# Antibody Fv variants against a Streptomyces beta/gamma crystallin 'Greek key' domain-containing protein

Target sequence (residues unprefixed below): MKNLRKALAVAVAAAALCTTFATPAHAGRGSFAYRVDGWFEVFEIHDPEDGRCYNTLLGEAHGPANHTDRVAVLHRGTDCHDGAIVTFVEPGQWAPDHFGSVRFLVR

Starting Fv (heavy chain H: and light chain L:, each numbered sequentially): VH: QVQLVQSGAEVKKPGASVKVSCKASGYTFTDLLLHWVRQAPGQGLEWMGNILFNEYYINYAEKFKNRVTMTRDTSISTAYMELSRLRSDDTAVYYCARKGRKDKDYYWGQGTLVTVSS VL: DIVMTQSPLSLPVTPGEPASISCRSSQNLVDPFGDNFLEWYLQKPGQSPQLLIYKASNRVSGVPDRFSGSGSGTDFTLKISRVEAEDVGVYYCFQSLQSPRTFGQGTKVEIK

A model of the two together, with the target as the first chain:
Amino acid sequence: MKNLRKALAVAVAAAALCTTFATPAHAGRGSFAYRVDGWFEVFEIHDPEDGRCYNTLLGEAHGPANHTDRVAVLHRGTDCHDGAIVTFVEPGQWAPDHFGSVRFLVR
Amino acid sequence: QVQLVQSGAEVKKPGASVKVSCKASGYTFTDLLLHWVRQAPGQGLEWMGNILFNEYYINYAEKFKNRVTMTRDTSISTAYMELSRLRSDDTAVYYCARKGRKDKDYYWGQGTLVTVSS
Amino acid sequence: DIVMTQSPLSLPVTPGEPASISCRSSQNLVDPFGDNFLEWYLQKPGQSPQLLIYKASNRVSGVPDRFSGSGSGTDFTLKISRVEAEDVGVYYCFQSLQSPRTFGQGTKVEIK
């Protein structure tokens, strides 16, 4: 609940800011950044939709840094199959793991 | 030898749209992350966004998100950047730049001058 | 947005002498694996930009070894050990860590 307390404090100030930025009610805010083997580039998922599965580039994604306000669930392989969870990445955290897909939990 | 060849210079009026093309020359355009960057006359470089040619991945700079559309046509190895509701401060040279999977696969198009004036 | 600040903005040089360009970012450019997502580009007069240095210190193949990059985190330096006439142009630092990717203002290097 640490992240919820910070979100509530920001929510008082953000009531006016939320109307300015128009974020969908069913999506997170921020960026989920990851690396892909053999690429000199950072790949990003912005304002991820809650529950939507994002297949990562070429299945060789690794090292995600979660700069969103949602918990990210990393899956081995594509299509976020329930039996293939690698780990969870909390807001503000990162993991060294390779993963094939990711989804973002509601709140 | 890979080259990125862009469409020719354009003159537009405020409120119009422009669509700049970027064609891979030399061989098939595959598995490429293509960046779009612009440069106003006498000014520095400004990143606009990127698109992954073989998969649907598009990332727009927030500044341009509501006016830019980046697309591709794999059958002719060509990417496009369309900027709508043009203003005079959109006058710039527009570049496409390619990153491949290799660390040293960096190629820039020759640039396309877009002039927006009354 | 990450602001990239270059110094100096204009750098007149004498051929054969060293040159040094500073770049400071408003945020740390190190990813969790310790890589600095900082690049250096040169735009020669009338040309498109070309990549010189990636990951702060790695020369692209074909770039002369008189060019070197150093620094980490928020402070970065490009050095030219002995400037040649072909080195004139505008040098940009560029962060590739997060959107929007951003360039420094540019440093114009010219022969005085």

All structures and outcomes here were predicted by computation, and none was checked by experiment.

## H:L33M, H:G100V, H:Y106R and L:R101L

H:Leu33 in CDR-H1 lay against Trp39 and Glu41, while H:Gly100 and H:Tyr106 in CDR-H3 grazed Trp39 and Phe40, respectively. L:Arg101 in CDR-L3 formed salt bridges with Glu41 and Glu44 and a hydrogen bond to the Val42 backbone. With the four swaps in place, the binder was predicted to hold the target more loosely than the starting design did.

H:Met33 lay against Trp39 and Phe43, and the CDR-H3 replacements stayed peripheral. L:Leu101 made no lasting contact. Losing a positive charge beside the glutamates was a plausible cause, although the swaps were not separated.

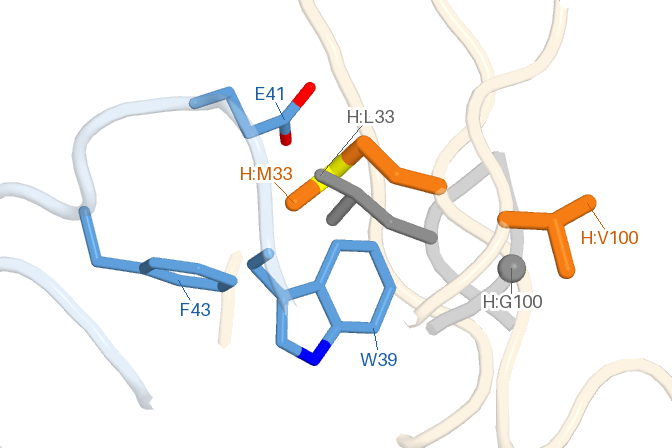
H:L33M and H:G100V near Trp39, Glu41 and Phe43, with old side chains in gray, new ones in orange and target residues in blue. Only one of the repeated predictions is pictured each time, with dashes for its possible hydrogen bonds; only those that persist from model to model count as bonds in the text.

## L:R101S

This variant changed only L:Arg101, the partner of Glu41, Val42 and Glu44. Predicted affinity fell far below that of the starting design.

Serine engaged none of these residues. Arginine's long, charged side chain can bridge carboxylates and a backbone carbonyl at once, and a short, neutral one probably could not reach or replace that network.

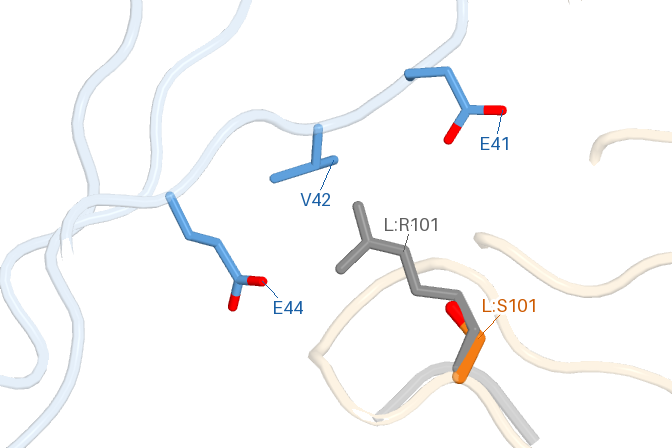
L:R101S beside Glu41, Val42 and Glu44.

## H:E55D, H:Y57E, L:P32I and L:S96D

In CDR-H2, H:Glu55 had no stable partner, while H:Tyr57 rested on Glu44 and hydrogen-bonded to its backbone. L:Pro32 in CDR-L1 met Trp94, and L:Ser96 in CDR-L3 brushed Val42. The modeled complex suggested that these swaps greatly loosened binding.

The variant could not be placed reliably on the target, so its contacts were unknown. New negative charges near an acidic stretch may have been repelled, but no single swap could be blamed.

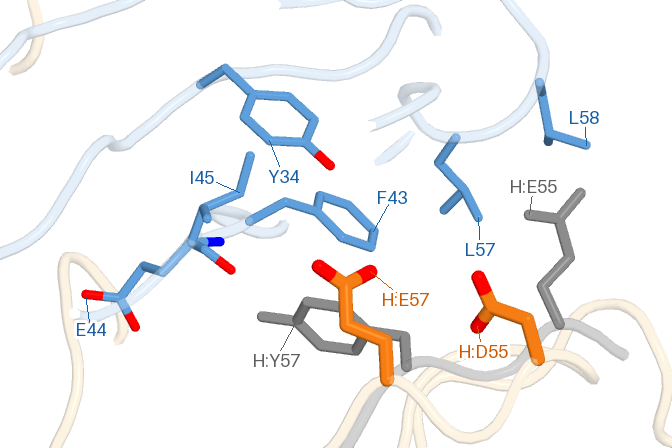
H:Y57E and H:E55D, laid onto the earlier design's pose, near Phe43, Glu44, Ile45 and Leu57.

## H:G100N, H:R101N, H:D103T and H:Y106D

All four swaps fell in CDR-H3. H:Arg101 leaned on Trp39, H:Gly100 skimmed the same ring, and H:Asp103 and H:Tyr106 skimmed Phe40. The model suggested that the variant hindered recognition of the target.

H:Asn101 kept the Trp39 contact and hydrogen-bonded to the backbone of Gly38 and Phe40. H:Asn100 grazed Phe40, while H:Thr103 and H:Asp106 lost touch with it. The contacts did not clearly explain the decline, and the starting design remained the best so far.

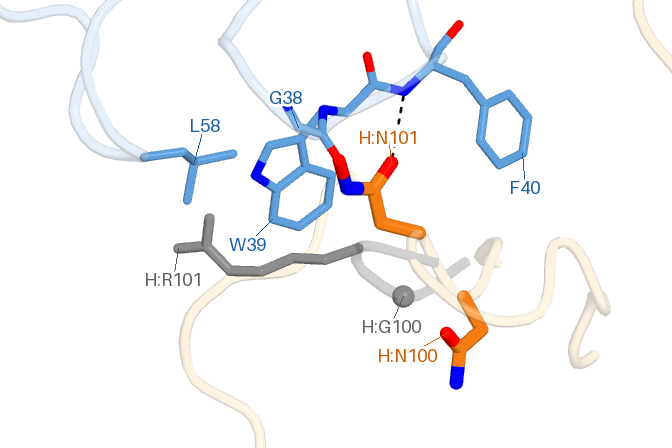
H:R101N and H:G100N near Gly38, Trp39, Phe40 and Leu58.

## L:S96G

L:Ser96 made only glancing contact with Val42. Removing its side chain left predicted affinity about where it was.

Glycine brushed Val42 in the same way, suggesting that the hydroxyl contributed little. L:Arg101 lost its salt bridge to Glu41 without evident cost, while H:Lys99 rested more closely on that residue. The swap was not kept.

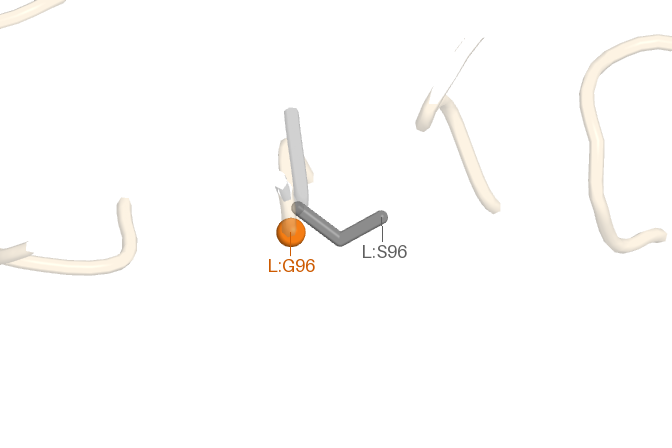
L:S96G, with no target residue close enough to be drawn.

## L:F33E

L:Phe33 in CDR-L1 sat among Arg35, His62, Gly63 and Trp94. Once glutamate replaced it, the binder was predicted to grip the target more tightly.

L:Glu33 formed a salt bridge with Arg35 and a hydrogen bond to His62 while still touching Trp94. L:Asp31 and L:Asp35 had paired with Arg35 from the start, so the swap extended an acidic cluster. This partly polar site apparently suited a carboxylate better than a phenyl ring, and the variant became the best design so far.

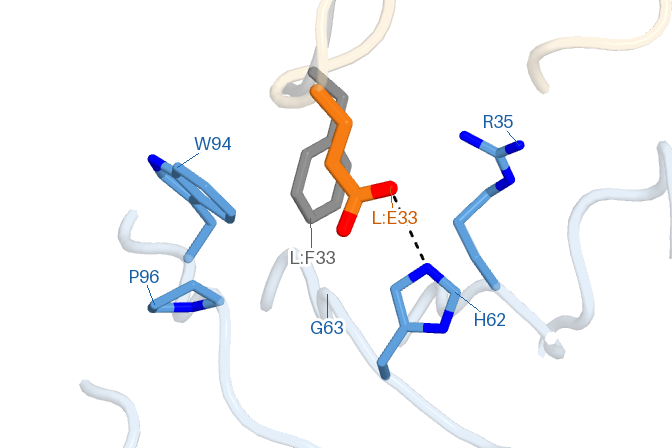
L:F33E among Arg35, His62, Gly63 and Trp94.

## H:D31E

H:Asp31 in CDR-H1 lay at the fringe of Trp39 and Leu57. With glutamate there, computed affinity roughly matched that of the best design so far.

The longer side chain made the same faint contacts, probably because neither hydrophobic neighbor offered a partner for its charge. Aspartate was retained.

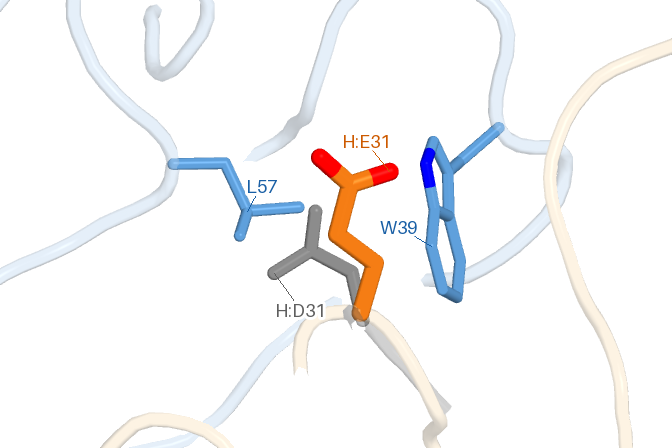
H:D31E near Trp39 and Leu57.

## H:K102D

H:Lys102 in CDR-H3 only just reached Gly38. The modeled complex suggested that reversing its charge did not appreciably change binding.

H:Asp102 grazed Phe40 instead. Neither residue formed a salt bridge with the target, which may explain the indifference to charge. The swap was not adopted here.

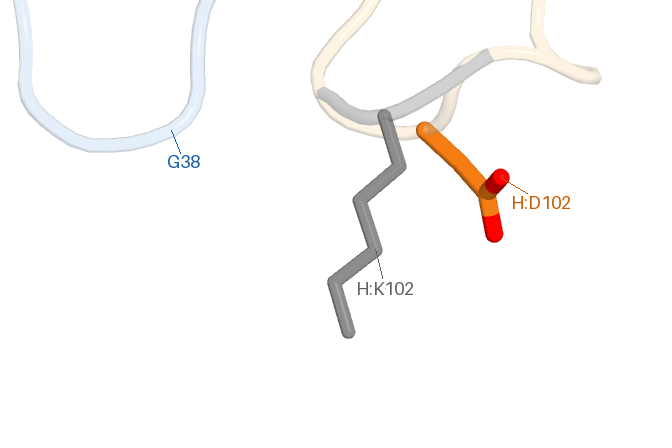
H:K102D beside Gly38.

## H:E55V, H:Y56Q, H:Y57F and L:F37L

In the best design so far, H:Glu55 touched Asn55, H:Tyr56 brushed Arg52 and H:Tyr57 rested on Glu44. L:Phe37 in CDR-L1 covered Arg35, Glu41 and Val42. The model suggested that the combined swaps impaired recognition.

H:Val55 lost contact, H:Gln56 stayed marginal, and H:Phe57 lay against Ile45 and Tyr54. L:Leu37 scarcely reached Arg35 and Val42. Giving up a broad aromatic face may have cost packing, though the CDR-H2 swaps could also have contributed. The variant was set aside.

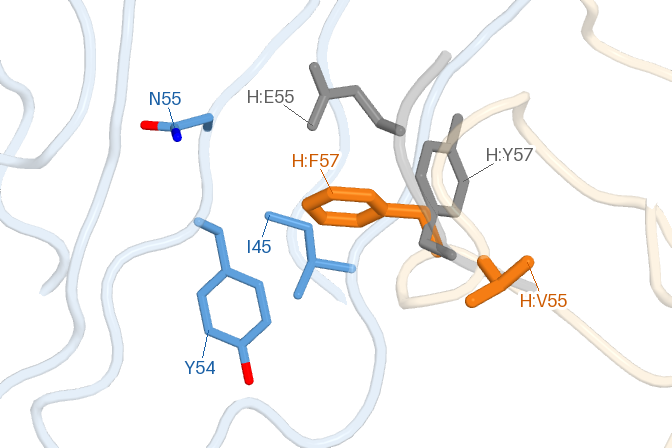
H:Y57F and H:E55V near Ile45, Tyr54 and Asn55, with the old binder laid onto the new pose.

## H:L33R

H:Leu33 now nestled against Glu41 and Phe43. Arginine in its place left predicted affinity lower than before.

H:Arg33 kept those contacts and added a salt bridge to Glu41 and a hydrogen bond to the Val42 backbone, so its contacts alone did not explain the loss. Burying another charge near H:Lys99 and L:Arg101 may have cost more than the new bonds returned. Leucine stayed.

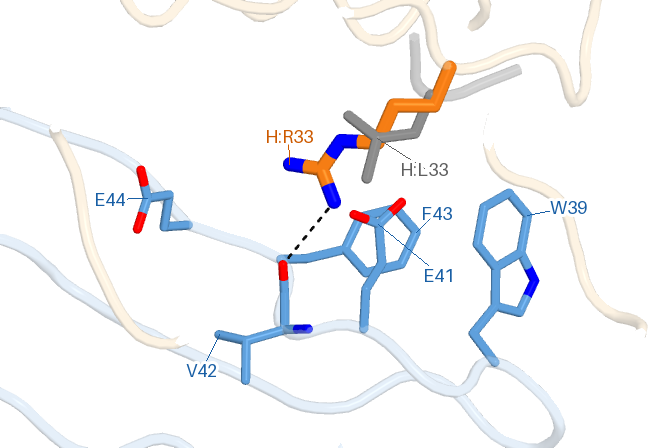
H:L33R near Trp39, Glu41, Val42, Phe43 and Glu44.

## H:K104P

H:Lys104 in CDR-H3 had no consistent partner on the target. With proline there, the binder was predicted to bind more tightly.

H:Pro104 settled against Phe40, and in CDR-H2, H:Leu52 and H:Tyr57 gained contacts with Leu58 and Leu57, respectively. Proline rings pair well with aromatic faces and restrict backbone motion, and either property could have helped. This variant became the best design so far.

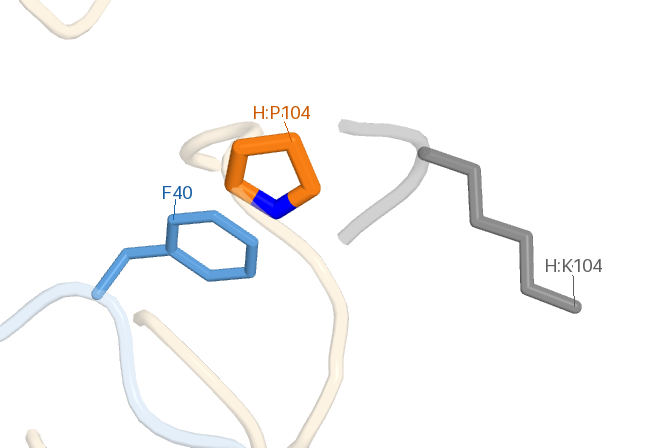
H:K104P beside Phe40, with the old binder laid onto the new pose.

## H:N50K, H:N59Q, H:P104G and L:F37L

In CDR-H2, H:Asn50 grazed Glu41 and H:Asn59 hydrogen-bonded to His46. H:Pro104 lay on Phe40, and L:Phe37 on Arg35 and Val42. The variant's computed affinity dropped sharply relative to the best design so far.

H:Lys50 gained a salt bridge to Glu41 and a hydrogen bond to the Val42 backbone, and H:Gln59 bonded to Glu44 and His46. However, H:Gly104 and the framework residue L:Tyr54 both lost Phe40, and L:Leu37 again made only slight contact. Lost packing may have outweighed the polar gains, or the new lysine may itself have been costly. None of the swaps was kept.

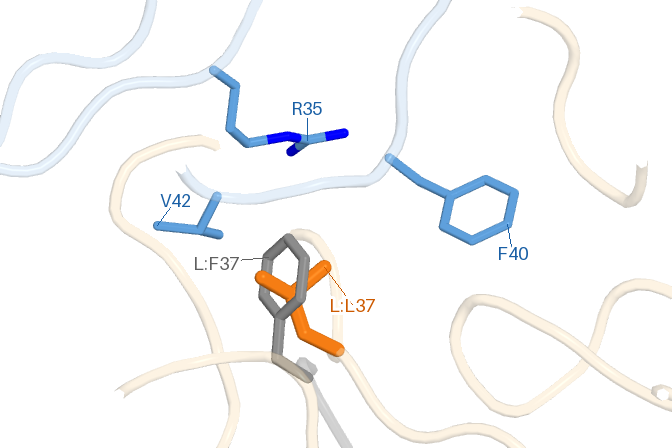
L:F37L near Arg35, Phe40 and Val42.

## L:F37W

This swap enlarged L:Phe37, the ring lying over Arg35 and Val42. The modeled complex suggested essentially unchanged binding.

L:Trp37 kept those contacts and reached Phe40 and Glu41 as well, while H:Leu52 lost Leu58. The site evidently had room for a larger aromatic group without rewarding size alone, and phenylalanine was retained.

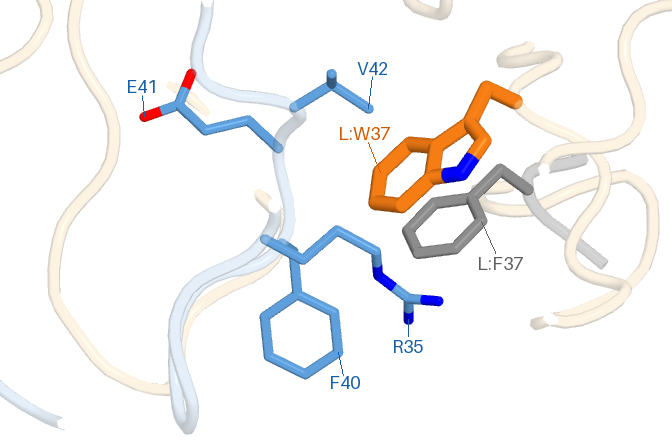
L:F37W against Arg35, Phe40, Glu41 and Val42.

## H:E55K, H:K102D, L:F37W and L:Q98R

H:Glu55 now touched Leu57, and H:Lys102 lay against Gly38, with a hydrogen bond between their backbones. L:Phe37 covered Arg35 and Val42, and L:Gln98 in CDR-L3 brushed Glu44. The model suggested that together the swaps enhanced recognition.

L:Arg98 lay along His67 and hydrogen-bonded to it, and L:Trp37 again spread to Phe40 and Glu41. H:Asp102 preserved the backbone bond. H:Lys55 had no stable partner, but neighboring H:Tyr56 engaged Glu49 and Arg52.

H:K102D and L:F37W had each been neutral alone, which pointed toward L:Q98R, H:E55K or a joint effect without settling the matter. All four were carried forward in the new best design so far.

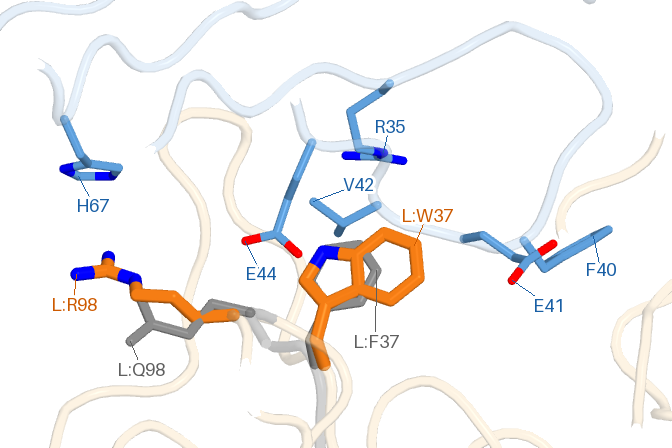
L:F37W and L:Q98R with Arg35, Phe40, Glu41, Val42, Glu44 and His67.

## H:K99Y, L:D35Q, L:K55M and L:R101N

H:Lys99 in CDR-H3 lay against Phe40 and Glu41 and hydrogen-bonded to the Phe40 backbone. L:Asp35 paired with Arg35, while L:Lys55 in CDR-L2 sat close to that like charge. L:Arg101 held Glu44 and the Val42 backbone. The swaps left predicted affinity lower than before.

H:Tyr99 kept only its contact with Phe40, L:Gln35 lost the salt bridge, and L:Asn101 disengaged, as leucine and serine had. L:Met55 removed the like charge and touched Phe40, but any benefit was probably masked by the lost polar bonds. The variant was dropped.

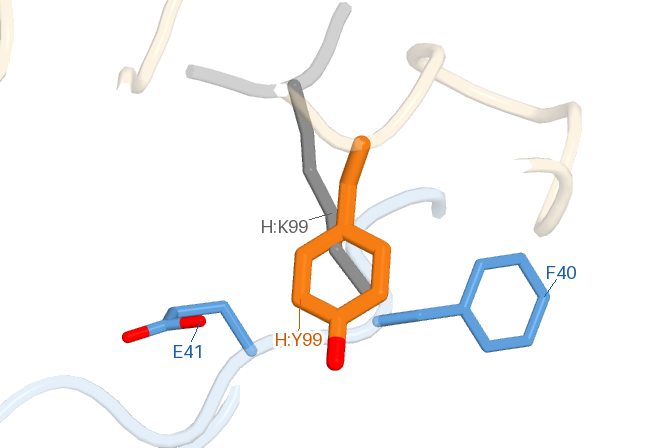
H:K99Y near Phe40 and Glu41.

## H:Y106L

H:Tyr106 made only a passing contact with Glu41. With leucine substituted, the binder was expected to bind about as before.

H:Leu106 did not engage the target, which suggested that the ring had added little to the interface. The swap was not kept.

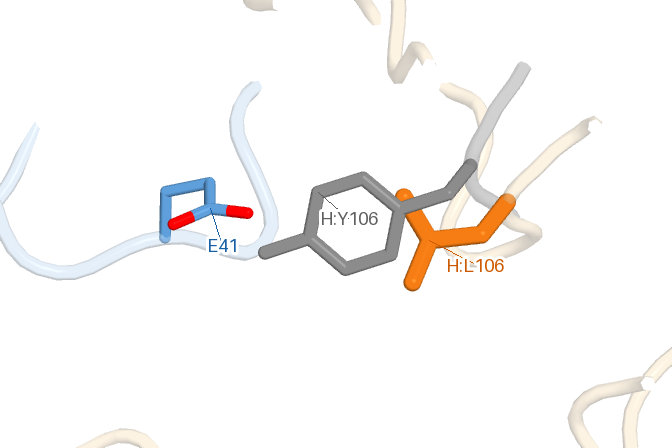
H:Y106L near Glu41.

## H:L33N, H:Y57T, L:W37H and L:R98K

H:Leu33 lay against Glu41 and Phe43, while H:Tyr57 met Tyr54 and Leu57 and hydrogen-bonded to the Asn55 backbone. L:Trp37 spanned Arg35, Phe40, Glu41 and Val42, and L:Arg98 held His67. Predicted affinity for this variant was far below that of the best design so far.

H:Asn33 added a hydrogen bond to Glu41, but H:Thr57 lost the tyrosine's partners, L:His37 kept only Arg35 and Val42, and L:Lys98 merely brushed Glu44 and His67. Shrinking several side chains at once probably stripped away too much contact surface, and the variant was set aside.

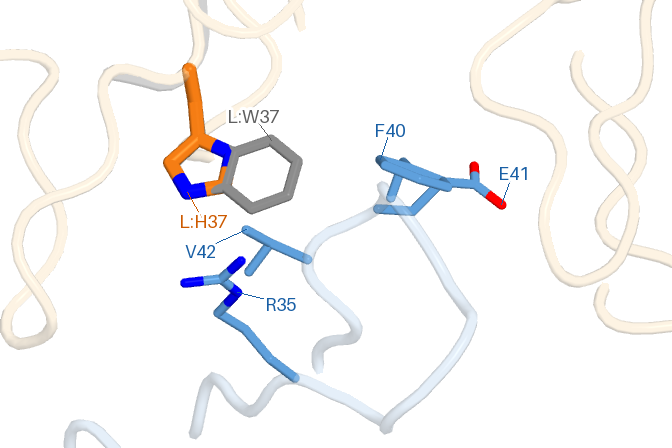
L:W37H near Arg35, Phe40, Glu41 and Val42.

## H:Y56D

H:Tyr56 rested on Glu49 and Arg52 and hydrogen-bonded to the latter. The modeled complex suggested that aspartate made little difference to binding.

H:Asp56 gave up those contacts and only grazed Leu57, while nearby contacts shifted. The tyrosine's interactions therefore seemed dispensable or easily compensated. The swap was not adopted.

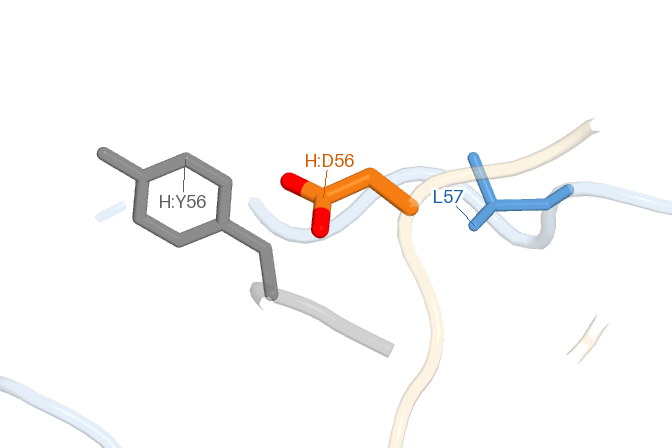
H:Y56D near Leu57, with the old binder laid onto the new pose.

## The resulting design

The best design overall carried H:E55K, H:K102D, H:K104P, L:F33E, L:F37W and L:Q98R. It was predicted to bind far better than the starting Fv, and its interface was modeled with confidence.

Final sequence: VH: QVQLVQSGAEVKKPGASVKVSCKASGYTFTDLLLHWVRQAPGQGLEWMGNILFNKYYINYAEKFKNRVTMTRDTSISTAYMELSRLRSDDTAVYYCARKGRDDPDYYWGQGTLVTVSS VL: DIVMTQSPLSLPVTPGEPASISCRSSQNLVDPEGDNWLEWYLQKPGQSPQLLIYKASNRVSGVPDRFSGSGSGTDFTLKISRVEAEDVGVYYCFQSLRSPRTFGQGTKVEIK

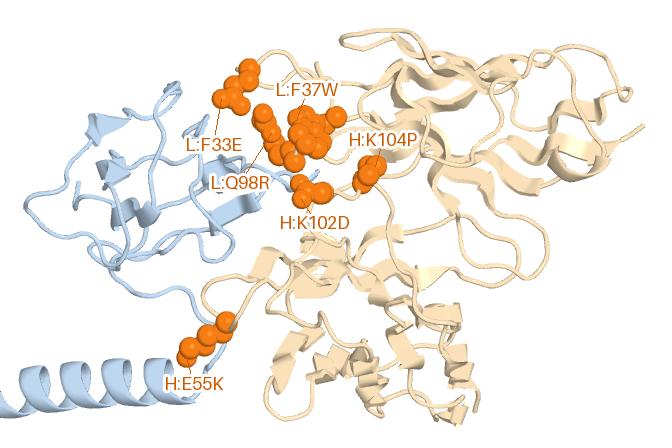
The whole final complex, with the target in pale blue, the binder in pale orange and side chains that differ from the start as orange spheres.

## What the target wants from a binder

The predictions favored a binder centered on the stretch from Arg35 to Glu44, with charges matched locally. Arginine at L:101, holding Glu44 and the Val42 backbone, was the clearest requirement. Arg35 suited acidic partners at L:31, L:33 and L:35, with direct evidence for glutamate at L:33.

Between these charged sites, the predictions favored packing: proline at H:104 against Phe40, phenylalanine or tryptophan at L:37, and leucine at H:33 against Glu41 and Phe43. Tyrosine at H:57, lysine at H:99 and arginine at L:98 also appeared worth keeping, although they were changed only in combinations. H:31, H:56, H:102, H:106 and L:96 tolerated the single swaps tried.

The predictions disfavored neutral replacements for L:Arg101, combinations that shrank the aromatics at L:37 or H:57, and extra positive charge crowded against Glu41, where new salt bridges accompanied weaker computed binding.